User: How can a small protein grip a site where greasy side chains and exposed backbone lie among positively charged arginines and lysines? The target is a MarR-family DNA-binding transcriptional regulator from Streptomyces.

Target sequence: MRSSQSQLPIPGDPAEADAQAAEAIRSFAPDADIDAMLMIFGLVRAAERLQQDFEVSVQRPAGLTWASFRALFAVKTVGELTPLQLARLTNVSQASVSAVLNTLERKGLIQRSRSDKDGRSVTIQLTDYGHDVVGELFARNNAREAEWARALTARERGTLVRLLRKIRRHEVSTITDATRVVNGDVGTP

Starting minibinder, 67 residues: SKERLDFEVYPDEDADRVLRLSVEKGDDSYTFTATDKNGELILSNTKKADPDEDLPAAAFLFEMLFL

Expert: It has to cover nonpolar surface while leaving polar groups a partner or access to water. The structures here, and every verdict on binding, are computed rather than measured. Each candidate makes swaps in the parent sequence, the best binder so far. Residues numbered above 67 are always the target's.

User: Would p.Glu13Lys, p.Asp16Glu and p.Leu43Arg together be preferred over the parent sequence?

Expert: No, the parent is predicted to bind far better. Leu43, on strand 4, rests against target Val78 and Leu89, while loop residues 13 and 16 make no steady contact. The candidate cannot be placed reliably. A charge on that greasy patch may be responsible, but no swap is isolated.

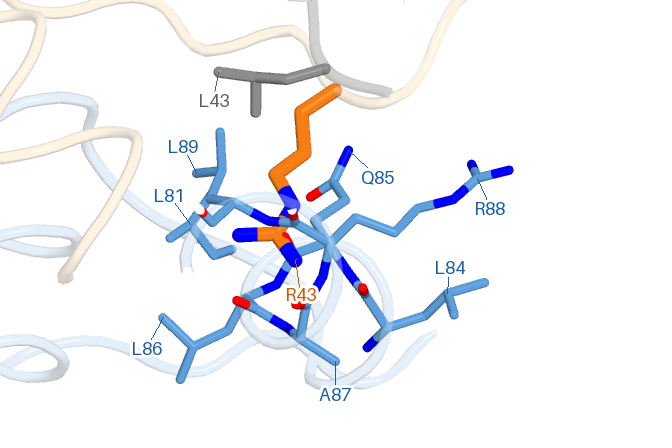
The p.Leu43Arg swap laid onto the parent's pose, with the old side chain gray, the new one orange and target residues, including Gln85 and Leu89, blue. In every panel, a dashed line is a polar contact in that particular model; the discussion ignores those that don't recur across predictions.

User: Evaluate p.Asn45Met: better binder, worse, or equivalent?

Expert: A far worse binder, as modelled. Asn45, on strand 4, hydrogen-bonds to the backbone of Val78 and Glu80. Methionine lacks the amide for this, which probably explains why no dependable pose emerges.

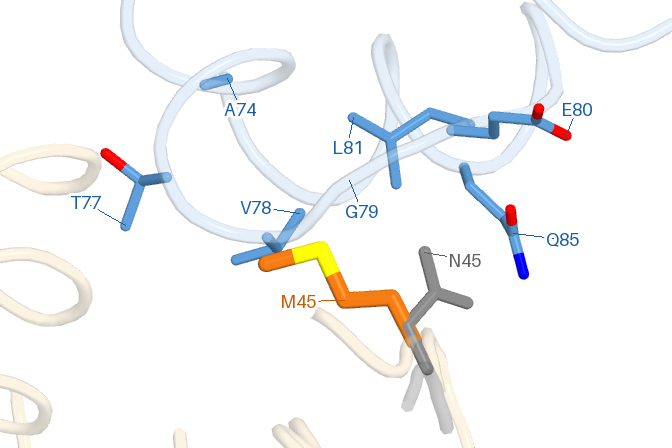
The p.Asn45Met swap laid onto the parent's pose, near target Val78 and Glu80.

User: What happens to affinity with p.Leu61Gln?

Expert: Predicted affinity holds about steady. Either residue, on helix 1, only grazes Phe73 and Thr77, so leucine's greasiness seems to contribute little. The parent stays.

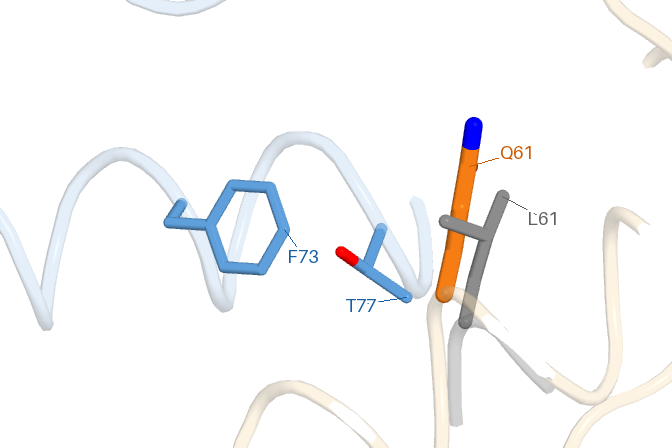
The p.Leu61Gln swap beside target Phe73 and Thr77.

User: What is the expected effect of p.Glu13Asp, p.Leu43Ile and p.Leu67Ile?

Expert: Essentially none is expected, so the parent stays. Ile43 keeps Leu89 and trades Val78 for Gln85, suggesting that another aliphatic side chain fits. Position 13 still lacks a steady partner, and the binder's last residue brushes target Trp66 instead of Arg168.

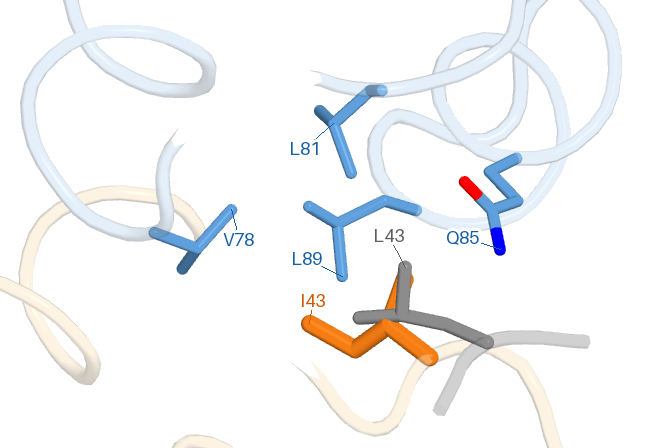
The p.Leu43Ile swap among target Val78, Gln85 and Leu89.

User: Rate p.Glu13Leu, p.Lys47Tyr and p.Leu61Gln: does the set help, hurt, or do neither?

Expert: It hurts predicted binding badly, leaving no trustworthy pose. Lys47, on strand 4, hydrogen-bonds to the backbone of Lys76 and Thr77 and lies across Val78 and Gly79, which a rigid ring may not manage. Gln61 alone is neutral, but losing Glu13's charge could also matter.

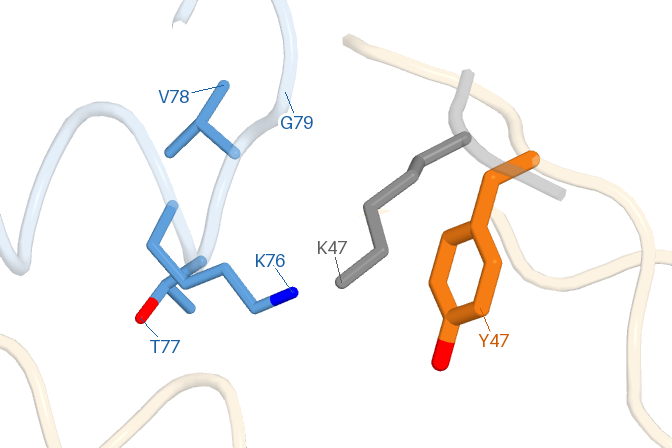
The p.Lys47Tyr swap beside target Lys76 through Gly79.

User: With p.Leu65Val, p.Phe66Val and p.Leu67Phe, is binding tightened or loosened?

Expert: Tightened, by the prediction, and this becomes the parent sequence. Val65, on helix 1, keeps the contacts with Phe73, Ala74 and Thr77 and its backbone bond to Arg70. In the binder's tail, Val66 still meets Leu89, and Phe67 settles against Arg168, which leucine only skimmed. Asp36 gains a salt bridge to Arg88. Aromatic rings pair well with arginine, though the credit belongs to the set.

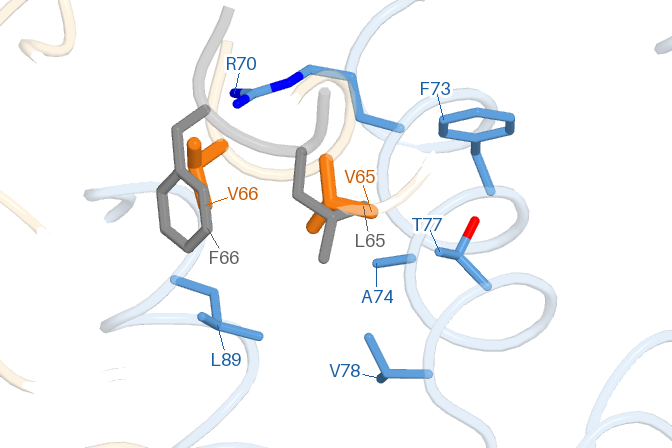
The p.Leu65Val and p.Phe66Val swaps near target Phe73, Thr77 and Leu89.

User: Would p.Glu8Gln, p.Ile42Val and p.Glu63Asp be preferred over this parent?

Expert: No, the parent is predicted to bind better. Ile42, on strand 4, touches Arg88 and Leu89; valine, one carbon smaller, reaches only Arg88. Position 63, on helix 1, keeps its salt bridge to Arg168, and position 8, on strand 1, has no steady contact. Lost packing may matter, but the pose also shifts.

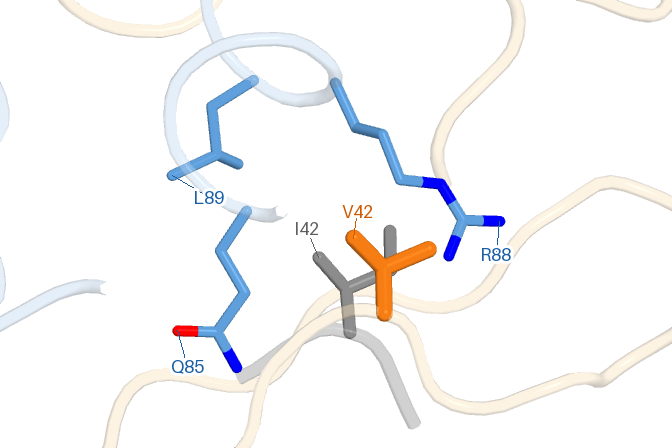
The p.Ile42Val swap with target Gln85, Arg88 and Leu89.

User: Is p.Leu61Ala better, worse, or equivalent?

Expert: A better binder, as computed, and it is carried forward. In this parent Leu61 leans on Phe73, whereas alanine sits against Thr77. A side chain smaller than leucine or glutamine may let the helix seat more comfortably.

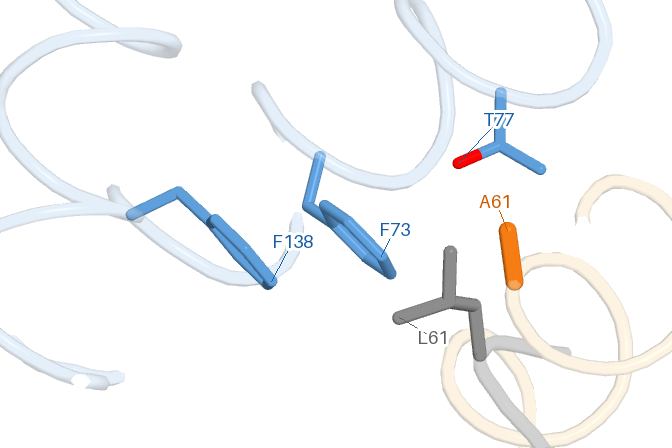
The p.Leu61Ala swap near target Phe73, Thr77 and Phe138.

User: What happens to affinity with p.Glu8Gln, p.Lys47Arg and p.Phe60Met?

Expert: Predicted affinity rises, and all three join the parent sequence. Arg47, still long and positive, keeps lysine's contacts except the bond to Lys76. Position 8 and helix position 60 have no steady partner. Elsewhere, Tyr10's backbone bonds to Arg168, Leu43 reaches Gln85, and Asn45 gives up its Glu80 bond while nestling against Val78. The gain cannot be assigned to one swap.

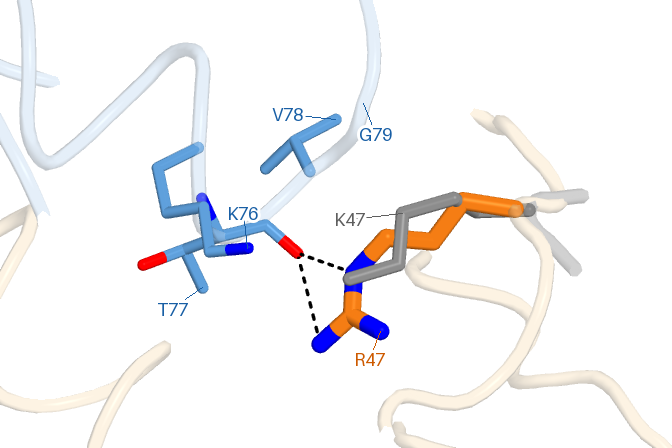
The p.Lys47Arg swap alongside target Lys76 through Gly79.

User: What should I expect from p.Asp12Leu, p.Leu19Val and p.Val66Glu?

Expert: They are expected to diminish binding. The binder's Val66 lies against Leu89, but glutamate merely grazes it and Arg70, plausibly because a carboxylate suits leucine poorly. Loop residues 12 and 19 also lose faint contacts with Arg168 and Leu89, respectively, and Tyr10's backbone bond disappears.

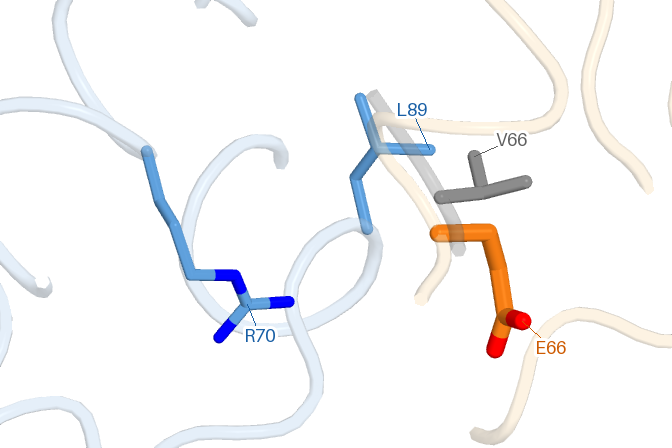
The p.Val66Glu swap near target Arg70 and Leu89.

User: Rate p.Ile42Val with p.Glu63Asp: helps, hurts, or neutral?

Expert: It hurts, in the prediction. Val42 keeps a backbone bond to Gln85 but again loses Leu89. Asp63 forms a salt bridge to Arg168 that Glu63 lacks in this parent, yet Tyr10 and Phe67 both let go of that arginine. The losses seem to outweigh the new ion pair.

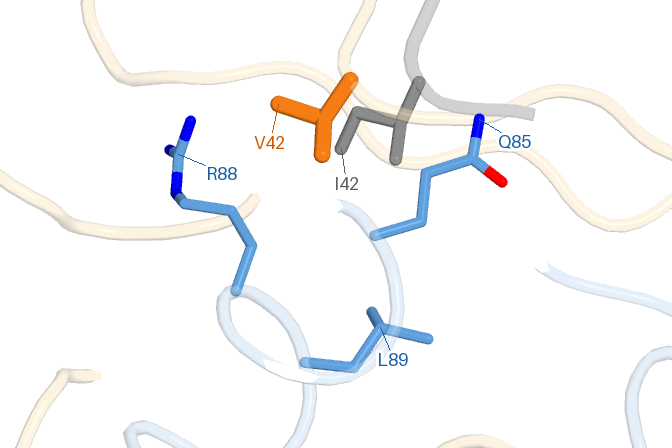
The p.Ile42Val swap beside target Gln85, Arg88 and Leu89.

User: Do p.Asp12Asn, p.Arg47Pro and p.Ala61Leu tighten or loosen binding?

Expert: They loosen it, as modelled. Proline cannot donate a hydrogen bond, and position 47 loses Thr77 and Gly79, keeping only Val78. Leu61 meets Phe73 and Phe138 instead of Thr77, undoing a favorable swap, while position 12 loses its light touch on Arg168. Both Pro47 and Leu61 are plausible causes.

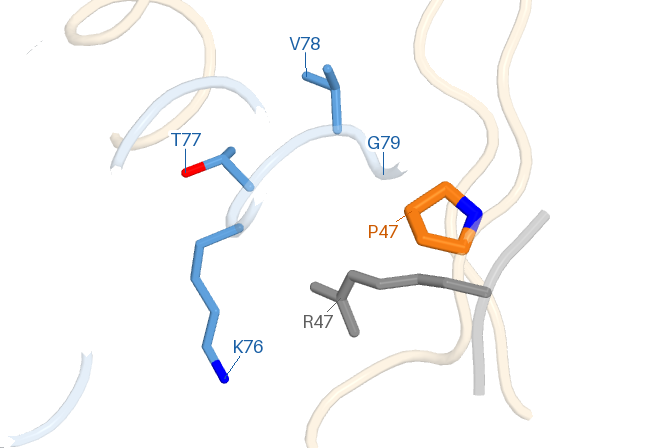
The p.Arg47Pro swap next to target Lys76 through Gly79.

User: Would p.Pro51Ala be preferred over the parent sequence?

Expert: No; neither is predicted to bind better, so the parent stays. Neither residue at this loop position steadily touches the target. Tyr10's backbone bond and Asn45's packing against Val78 vanish without evident cost.

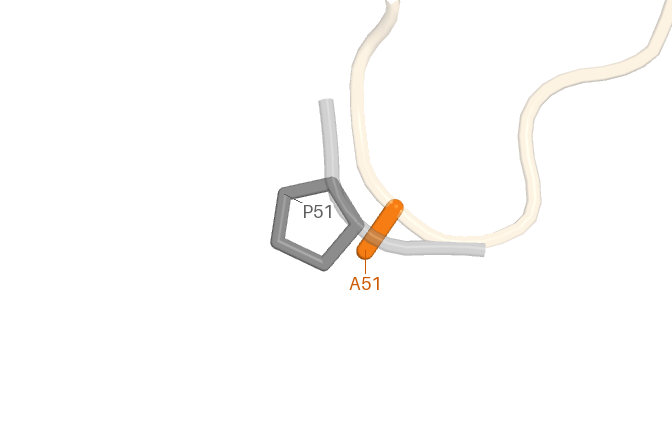
The p.Pro51Ala swap, with no target residue close enough to draw.

User: Evaluate p.Tyr10Arg: better, worse, or equivalent?

Expert: Equivalent in predicted binding, and not kept. This loop residue trades its backbone bond to Arg168 for a salt bridge to Glu171, and Glu63 pairs with Arg168. Such ion pairs may barely repay the cost of shedding water.

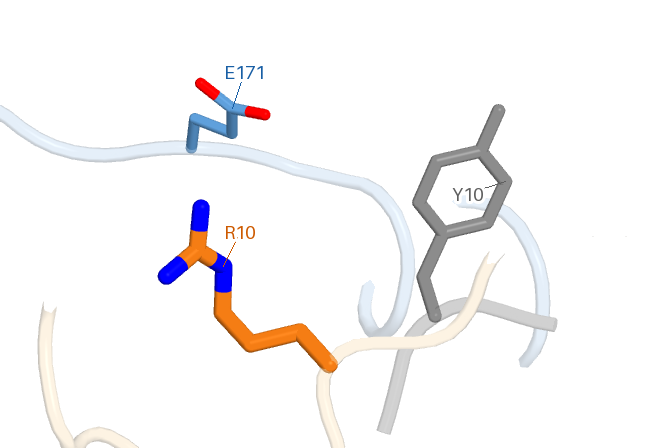
The p.Tyr10Arg swap with target Glu171.

User: What happens to affinity with p.Val65Leu?

Expert: Predicted affinity falls. Leucine retains Arg70, Phe73, Ala74 and Thr77 but loses Leu89. Ile42's backbone bond to Gln85 and Met64's contact with Phe73 also go. This reversal isolates valine's advantage, perhaps a compact shape that lets its neighbors approach the target.

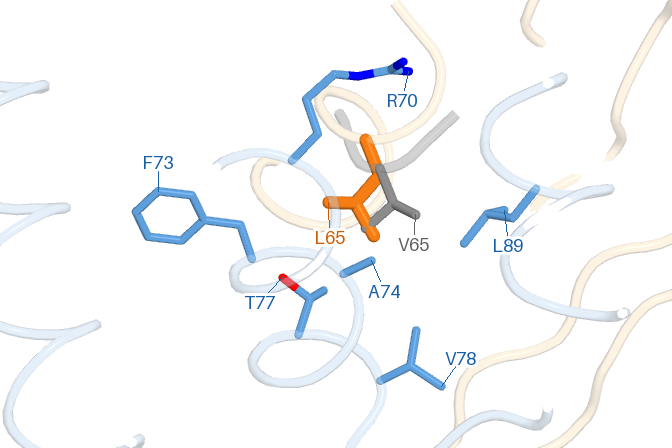
The p.Val65Leu swap among target Arg70, Phe73, Thr77 and Leu89.

User: What is the expected effect of p.Leu19Pro with p.Glu63Asp?

Expert: They are expected to enhance binding, and both are kept. Pro19 gives up a faint contact with Leu89, while Asp63 gains a salt bridge to Arg168. Val9 takes over the backbone bond to Arg168, Tyr10 lies against that arginine, and Pro11 meets Arg169, although Arg17 leaves Asn91 and Asp36 leaves Arg88. Asp63 also appears in two losing candidates, so either Val42 is the liability there or proline helpfully reshapes the loop here, or both.

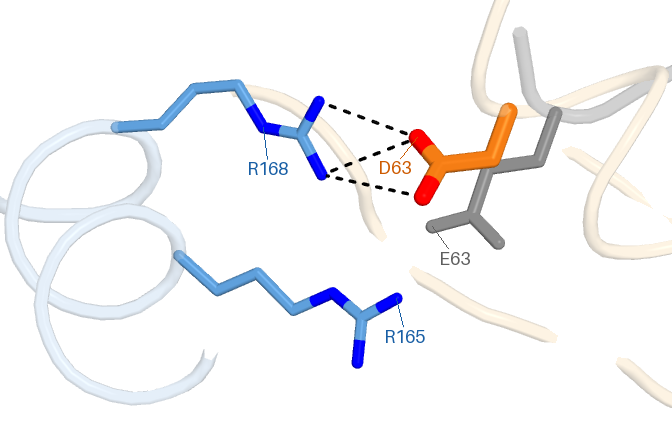
The p.Glu63Asp swap near target Arg165 and Arg168.

User: Which design is best overall, and what does this target want?

Expert: That last candidate, which has a confidently modelled interface and is predicted to bind far better than the start.

Final sequence: SKERLDFQVYPDEDADRVPRLSVEKGDDSYTFTATDKNGELILSNTRKADPDEDLPAAAMAFDMVVF

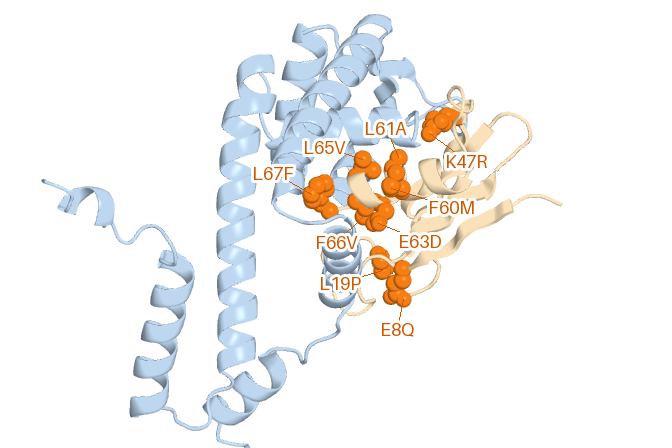
The final complex, with the target pale blue, the binder pale orange and side chains that differ from the start as orange spheres.

The predictions favor nonpolar cover for target Val78 and Leu89, shared among binder Val18, Phe32, Leu43 and Phe62, with Ile42 against Arg88. Beside that patch, they favor hydrogen-bond donors for the target's backbone: asparagine at 45, and arginine or lysine at 47.

On the helix they favor small side chains, Ala61 and Val65, facing Phe73 and Thr77. The binder's tail does well with Val66 and aromatic Phe67, which ends up against target Trp66, Arg70 and Thr90. Asp63 and loop residues 9 to 11 engage the Arg168 and Arg169 region, though an added salt bridge does not guarantee a gain.

The predictions argue against methionine at 45 and leucine at 61 or 65. With less certainty, because these swaps come in groups, they also disfavor arginine at 43, glutamate at 66, valine at 42, and tyrosine or proline at 47.